Helical recognition of the ribosome-associated translation inhibitor RaiA

The site on RaiA from Sinomicrobium posed a problem of mixed chemistry. Nonpolar side chains lay among charged ones and loop backbone, so a binder had to cover greasy surface while compensating any polar groups it stripped of water. The starting design was a 77-residue minibinder that faced this site with two helices.

Target sequence, possibly one domain of the protein: MKTDVHFVKLNTSKRIEDLTVKKIDTLTKKFDWVIKADVFFKQDPSSDGKGKICEIHLSVPGPEIFASSDKTSFEASLAETLDSIRKQLNKRKQQLNPR

Starting binder: NNLEEDLEELRRAARYFENMVEYYENELIEVLREMRSGGDGESSEDAIRRIRKIIESFVEELRRFYEFFIRRYYELV

Predicted starting complex, target first:
């Protein structure tokens, strides 16, 4: 599965990139119809102590699956975003197998 | 190692395509089921409009899948 990690106007982090790819690969192992993930790490300087944003777009059958979180660290935002993605993947799986 | 990764990606692409067809087939079946059991309160115009949107979405998704596939296997250009 192809996973693209983008740092928007930020210095890249090999550690965060590798963590992201590993967690997405683990999450999508049981969803063999996910073909691409696009991840964006952003920072909003107007968020007092927060503003570490993670966005994830998954290319899946039917409408794109998307989630975003804004927390005090990129690791926390990644974790919350992935939790939302997991819930949406389970729902999409039911739609693909409606019985 | 590179061969095994390519095989996995092809398998995922095949599974995606299979499930894409299934998703839109299920959408169409749902419209037909609602027409039969929904008590007709909803017009055939509504059903036709829903079917058209489903078909348009399928065609657009199929186009995007083709572009993804071509880019993936033509050196990601």
């Amino acid at each position: 599965m192809k996973t693209d990690v983008h740092f928007v106007k930020l210095n890249t982090s090999k550690r965060i990139e590798d963590l992201t790819v590993k967690k997405i690969d683990t999450l999508t192992k049981k969803f063999d119809w996910v073909i691409k993930a696009d991840v964006f790490f952003k920072q909003d300087p107007s968020s007092d102590g927060k503003g570490k944003i993670c966005e994830i777009h998954l290319s899946v059958p039917g409408p794109e699956i998307f989630a975003s979180s804004d927390k005090t660290s990129f690791e926390a935002s990644l974790a919350e975003t992935l939790d939302s993605i997991r819930k949406q993947l389970n729902k999409r799986k039911q739609q693909l197998n409606p019985r | 190692n590179n061969l095994e990764e390519d095989l996995e990606e092809l398998r995922r692409a095949a599974r995606y395509f299979e499930n894409m067809v299934e998703y839109y087939e299920n959408e169409l079946i749902e419209v037909l089921r609602e027409m039969r059991s929904g008590g007709d309160g909803e017009s055939s115009e509504d059903a036709i409009r829903r079917i058209r949107k489903i078909i348009e979405s399928f065609v657009e998704e199929l186009r995007r899948f083709y572009e993804f596939f071509i880019r993936r296997y033509y050196e990601l250009v």

All structures and binding effects here were model predictions, and experiments might show otherwise. Each step made mutations in the binder and compared the variant with the parent, the best design up to then.

Step 1. Phe68→Ala was predicted to bind worse. From the binder's second helix, the phenyl ring had rested against Ile35 and Lys36 on a target strand, whereas alanine made no lasting contact. A methyl group was probably too short to cover that branched side chain and the hydrocarbon stem of the lysine.

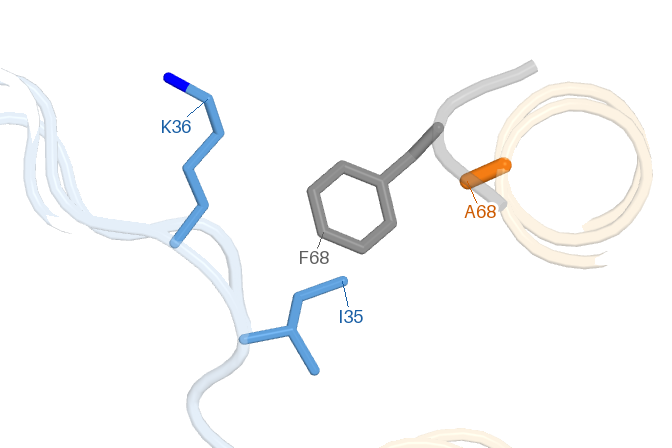
Phe68→Ala near target Ile35 and Lys36, with the old side chain gray, the new one orange and target residues blue, as in every close-up. Here and below, any dashes link polar atoms that lie close in one sampled model; the text counts only contacts that most of the models share.

Step 2. Tyr24→Gln with Arg72→Pro was strongly disfavored by the calculation, which could no longer place the binder reliably. In the first helix, Tyr24 had lain against target Gly62; in the second, Arg72 had only grazed target Lys2. Losing the ring or introducing a helix-breaking proline could each have done harm. The parent stayed.

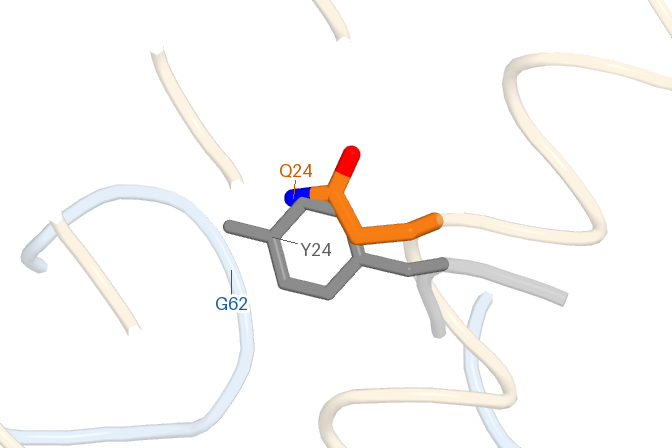
Tyr24→Gln beside target Gly62.

Step 3. Arg12→Phe with Tyr16→Arg was far less likely to bind, by the model, and again gave no dependable arrangement. Both sites lay in the first helix. Arg12 had hydrogen-bonded to the backbone of target Phe31 and Val34, which a phenyl ring cannot do. Tyr16 had covered target Trp33, Ile35, Val60 and Pro61, a nonpolar patch presumably ill suited to a charge. The blame could not be divided.

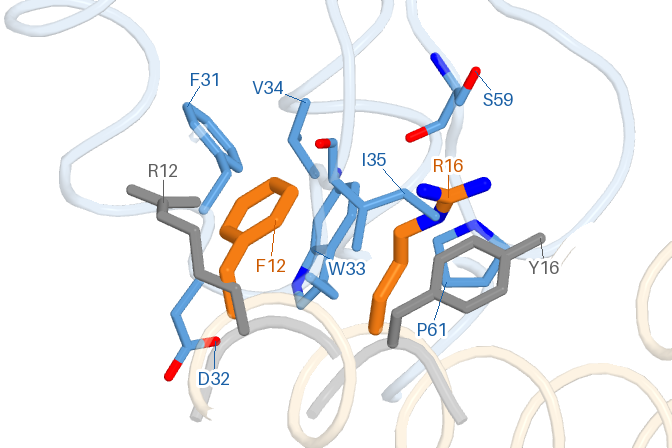
Arg12→Phe and Tyr16→Arg, laid onto the parent's pose, near target residues including Phe31, Trp33, Val34, Ile35 and Pro61.

Step 4. Tyr24→Arg ranked lower. Arginine scarcely reached target Gly62, and binder Glu61 lost both its backbone hydrogen bond to that glycine and its packing against the loop. Glycine leaves the main chain exposed, and a flat ring probably settled on it better than a flexible, charged chain.

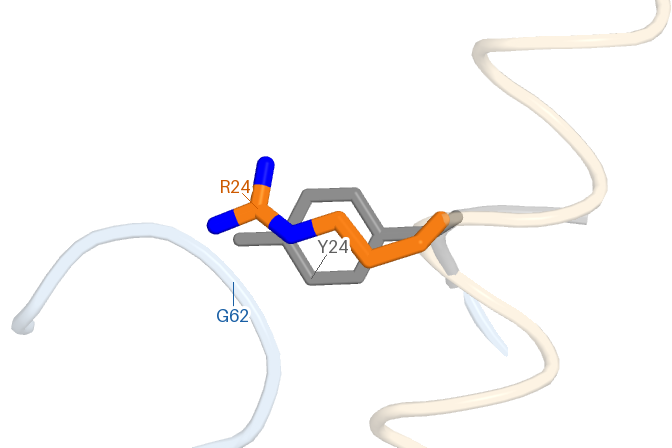
Tyr24→Arg beside target Gly62.

Step 5. Glu22→Ile was predicted to be advantageous. The glutamate, in the first helix, had hardly met Leu96 on a target helix, but isoleucine packed against it. The gain plausibly came from giving leucine a hydrocarbon partner that was easier to remove from water than a carboxylate. This variant became the parent.

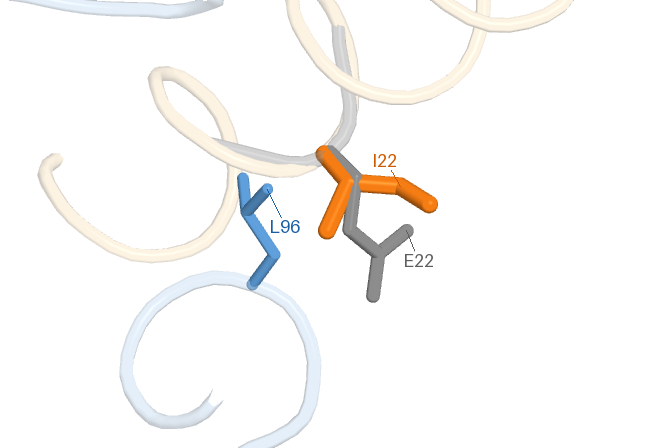
Glu22→Ile beside target Leu96.

Step 6. Glu9→Asp ranked about level with the new parent and was not kept. Glu9, early in the first helix, had only brushed target Met1 in that parent, while aspartate formed a hydrogen bond to its backbone. A bond at the target's chain end, probably in competition with water, seemed to be worth little.

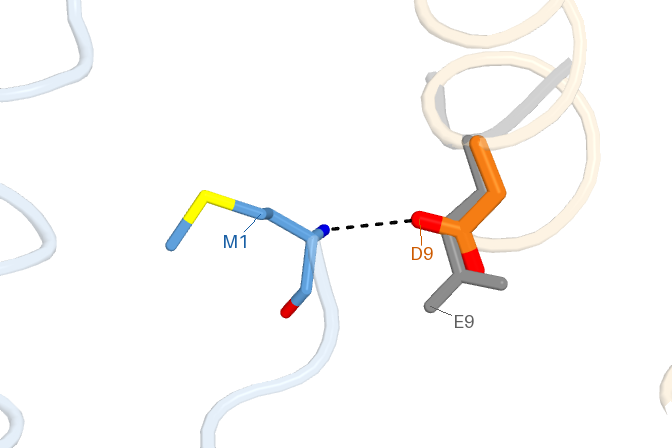
Glu9→Asp beside target Met1.

Step 7. Glu61→Asp with Phe65→Ser, both in the second helix, was predicted to be tolerated, with no gain to carry forward. The shorter acid gave up the hydrogen bond to target Gly62 and the packing on Pro61. Serine lost what had been only a marginal touch on target Ile35. Binder Phe69 now packed against that isoleucine, which may have offset the losses.

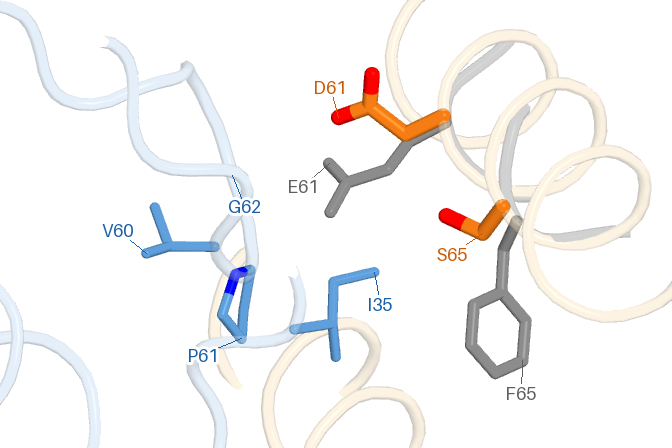
Glu61→Asp and Phe65→Ser near target Ile35, Val60, Pro61 and Gly62.

Step 8. Asn19→Ala with Glu61→Ser was disfavored by the calculation. Alanine, in the first helix, kept target Pro61 and Leu96 but lost Trp33. Serine preserved the bond to target Gly62 without the packing around it. Binder Ile22, Asn26 and Ile29 gained contacts with the target's tail, while Arg12 lost its bond to target Phe31, suggesting an unprofitable shift toward one end of the site.

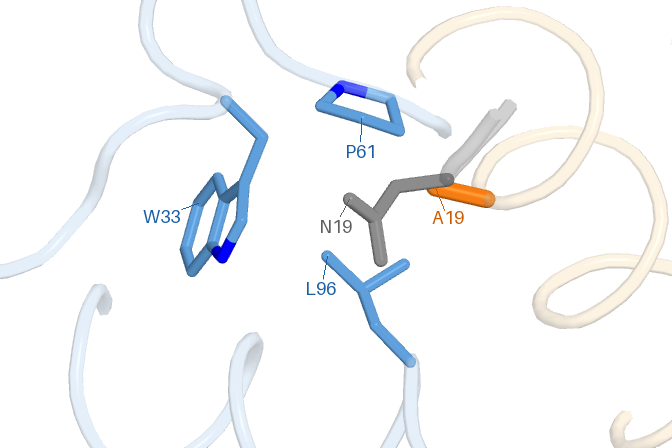
Asn19→Ala among target Trp33, Pro61 and Leu96.

Step 9. Tyr16→Phe with Met20→Ser was predicted to bind much worse. Phenylalanine retained target Ile35, Val60 and Pro61 but left Trp33, and serine, one helical turn along, skimmed Pro61 as methionine had. Binder Arg12 also lost its bond to target Phe31 and its packing on Asp32 and Val34. The two mutations together may have unsettled the first helix.

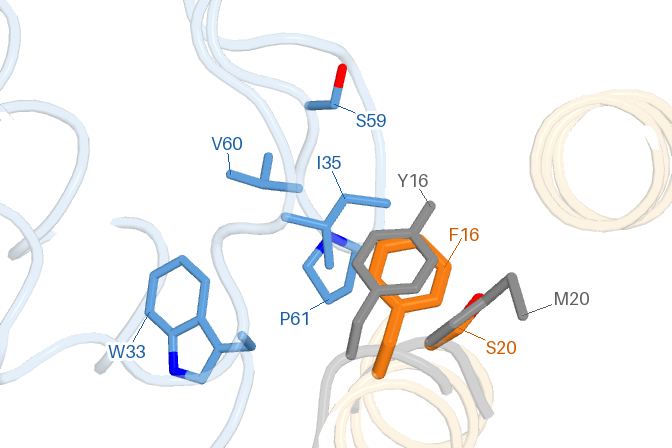
Tyr16→Phe and Met20→Ser near target Trp33, Ile35, Ser59, Val60 and Pro61.

Step 10. Glu61→Val with Phe68→Leu ranked far lower. Neither new side chain held a steady contact, so these second-helix positions lost both the target's Pro61–Gly62 loop and its Ile35–Lys36 strand. Valine could offer no side-chain hydrogen bond, and leucine apparently lacked the reach of the ring, though neither was tested alone.

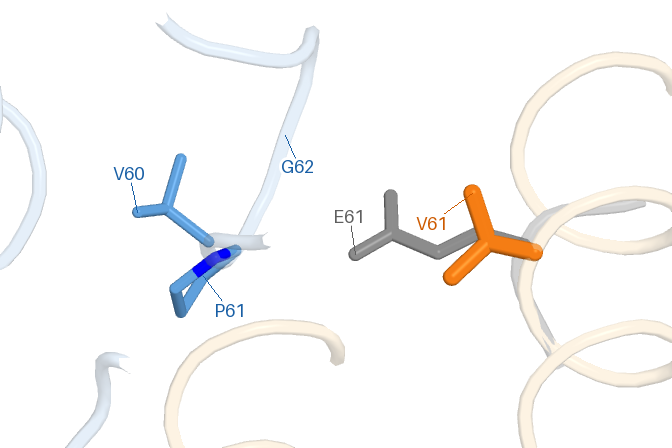
Glu61→Val near target Val60, Pro61 and Gly62.

Step 11. Met20→Ile with Glu61→Gln was more likely to bind, by the model. Isoleucine packed on target Pro61, which methionine had only skirted. Glutamine kept the contacts of glutamate and added a hydrogen bond to the backbone of target Val60, consistent with an amide's ability to donate as well as accept. Either mutation might have supplied the gain, and both passed into the new parent alongside Ile22.

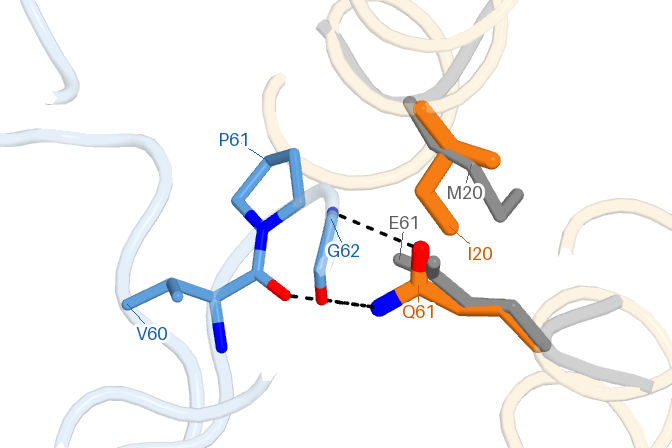
Glu61→Gln and Met20→Ile near target Val60, Pro61 and Gly62.

Step 12. Tyr16→Phe with Gln61→Asp was predicted to be severely damaging. The ring kept its target neighbors, but aspartate retained only the bond to target Gly62, losing the bond to Val60 and the loop packing. Binder Arg12 also let go of the backbone of target Phe31 and Val34. Weakening both polar attachments at once probably accounted for the size of the effect.

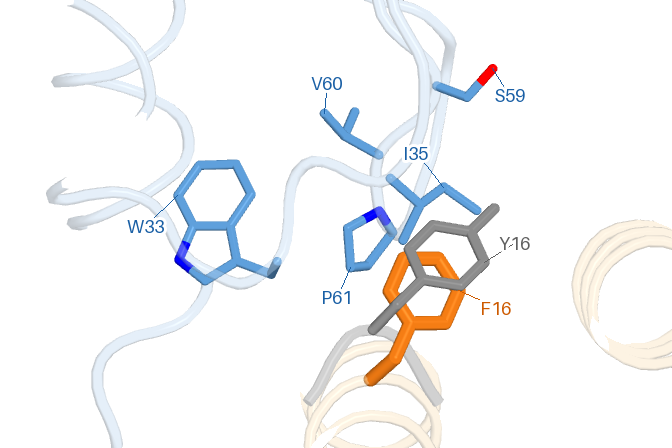
Tyr16→Phe near target Trp33, Ile35, Ser59, Val60 and Pro61.

Step 13. Tyr16→Phe alone was predicted to bind worse. Phenylalanine covered the same target residues as tyrosine, so its own contacts did not explain the result. Binder Arg12, however, lost its bond to target Phe31 and its packing on Met1 and Asp32. In this parent, the hydroxyl may have helped indirectly to position the helix.

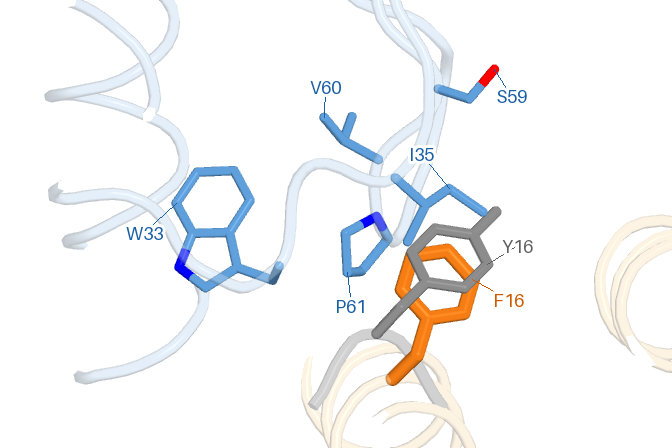
Tyr16→Phe among target Trp33, Ile35, Ser59, Val60 and Pro61.

Step 14. The calculation disfavored Arg12→Met. Arginine had packed against target Met1, Asp32, Val34 and Ile35 while bonding to the backbone of Phe31 and Val34; methionine merely grazed Met1. A new bond from binder Tyr16 to target Val60 did not compensate. Length without the hydrogen-bond donors of the guanidinium group appeared insufficient.

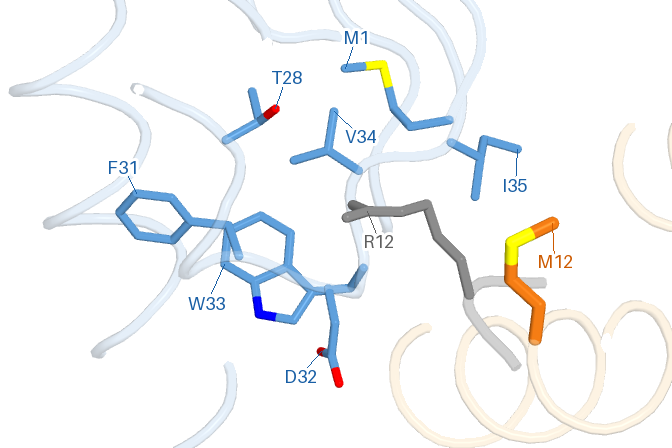
Arg12→Met near target residues including Met1, Phe31, Asp32, Val34 and Ile35.

Step 15. Gln61→Asp with Arg71→Glu ranked lower. Aspartate held target Gly62 but lost Val60 and Pro61, while second-helix position 71 had no lasting target contact with either charge. Binder Tyr16 and Arg64 formed new backbone bonds to that loop, yet Arg12 lost its bond to target Phe31. The shorter side chain at 61 was a plausible cause, although the charge reversal could not be excluded.

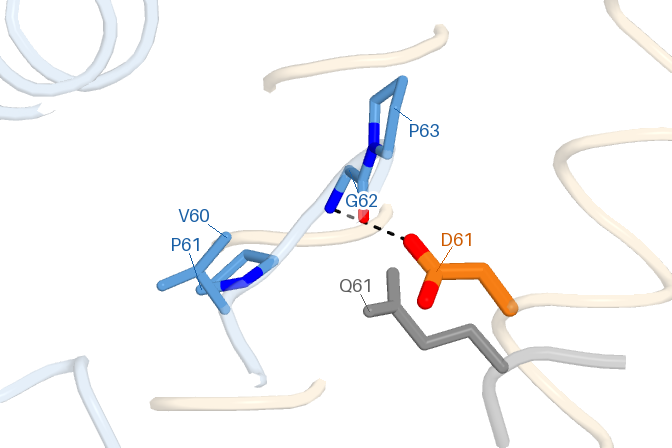
Gln61→Asp near target Val60, Pro61, Gly62 and Pro63.

Step 16. Asn19→Gly was predicted to be tolerated, but was no better and was not adopted. Asparagine had packed on target Trp33, Pro61 and Leu96, whereas glycine only approached the last two. Binder Arg15 picked up contact with Trp33, perhaps making good the loss. The amide at 19 thus seemed dispensable.

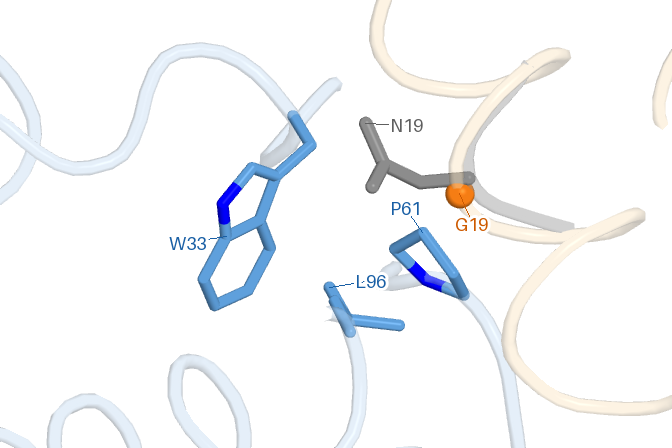
Asn19→Gly among target Trp33, Pro61 and Leu96.

Step 17. Arg12→Asp with Phe68→His was much less likely to bind, by the model. Aspartate kept none of the arginine's contacts and probably faced repulsion from target Asp32 and nearby backbone carbonyls. The smaller, more polar histidine ring scarcely met target Ile35 and lost Lys36. Binder Arg15 also stopped packing on target Asp32, and a new bond from Tyr16 to target Val60 brought no rescue.

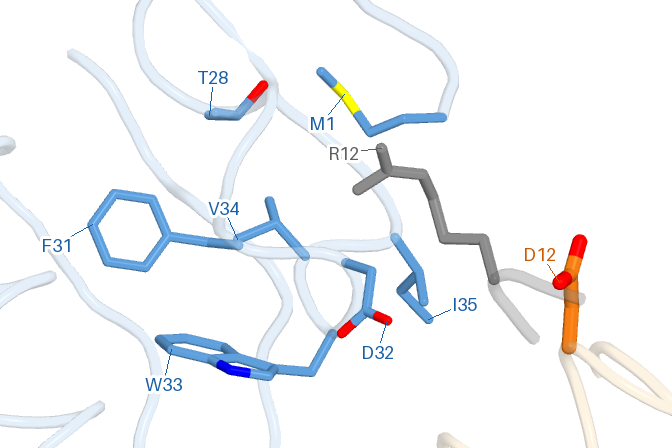
Arg12→Asp near target residues including Met1, Phe31, Asp32, Val34 and Ile35.

Step 18. Gln61→His was predicted to bind worse. Histidine reproduced the bonds to target Val60 and Gly62 and the loop packing, leaving the outcome without a clear local explanation. Elsewhere, binder Phe69 gained target Ile35 while Arg12 stopped packing on target Val34, so the rigid ring may have required a less favorable fit.

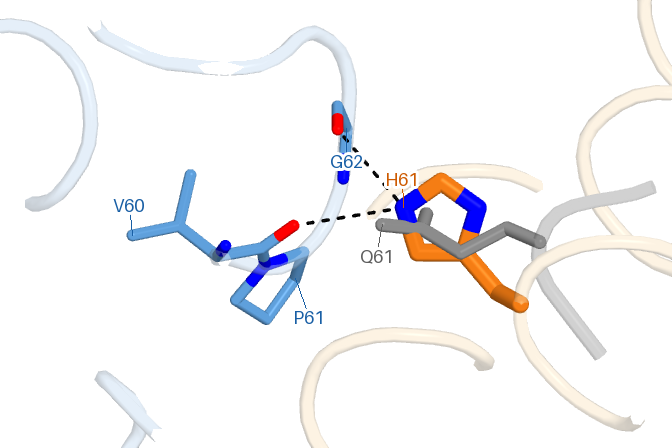
Gln61→His near target Val60, Pro61 and Gly62.

Step 19. Tyr16→Phe with Asn19→Gly ranked about the same as the parent, which was retained. Both positions lost target Trp33, but binder Arg15 took up that contact, and Arg12 kept its hold. Since Tyr16→Phe alone had ranked lower, glycine may have given the helix room to accommodate it. The value of the hydroxyl evidently depended on its neighbors.

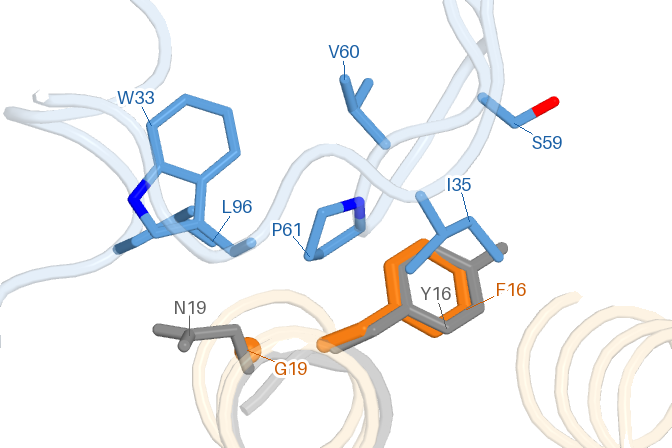
Tyr16→Phe and Asn19→Gly near target residues including Trp33, Ile35, Val60, Pro61 and Leu96.

The best design overall was that of step 11, carrying Met20→Ile, Glu22→Ile and Glu61→Gln. It ranked far higher than the start, and its interface was predicted with confidence.

Final binder: NNLEEDLEELRRAARYFENIVIYYENELIEVLREMRSGGDGESSEDAIRRIRKIIESFVEQLRRFYEFFIRRYYELV

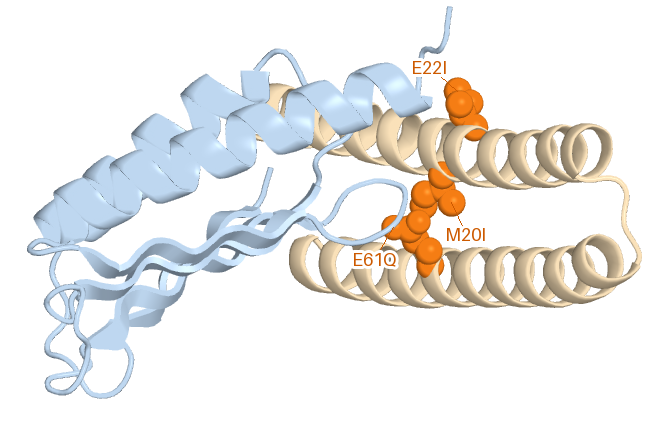
The whole final complex, with the target pale blue, the binder pale orange and the side chains that differ from the start as orange spheres.

The predictions favored a binder that combined nonpolar packing with hydrogen bonds to the target's loop backbone. They preferred arginine at binder position 12, for target Phe31 and Val34, and glutamine at 61, for target Val60 and Gly62. Aromatic rings carried much of the packing: Tyr16 over the target patch from Trp33 and Ile35 to Pro61, Tyr24 on target Gly62, and Phe68 on target Ile35 and Lys36. Isoleucine was favored at 22, against target Leu96, and at 20, against target Pro61, although the latter was tested only with Gln61.

Binder Arg15, Tyr23 and Asn26 were never varied, but in the model they supplied, respectively, a salt bridge to target Asp32, packing on target Gly62, Pro63, Arg92 and Leu96, and a bond to the backbone of target Gln95. Positions 9, 19 and 65 allowed some latitude. The calculations argued against replacing Arg12, shrinking Phe68, exchanging Tyr24 for a flexible polar chain, or removing the Tyr16 hydroxyl without an accommodating change nearby. Histidine in place of Gln61 was disfavored, as were most variants with a shorter side chain there, and new contacts offered little when established ones were lost in exchange.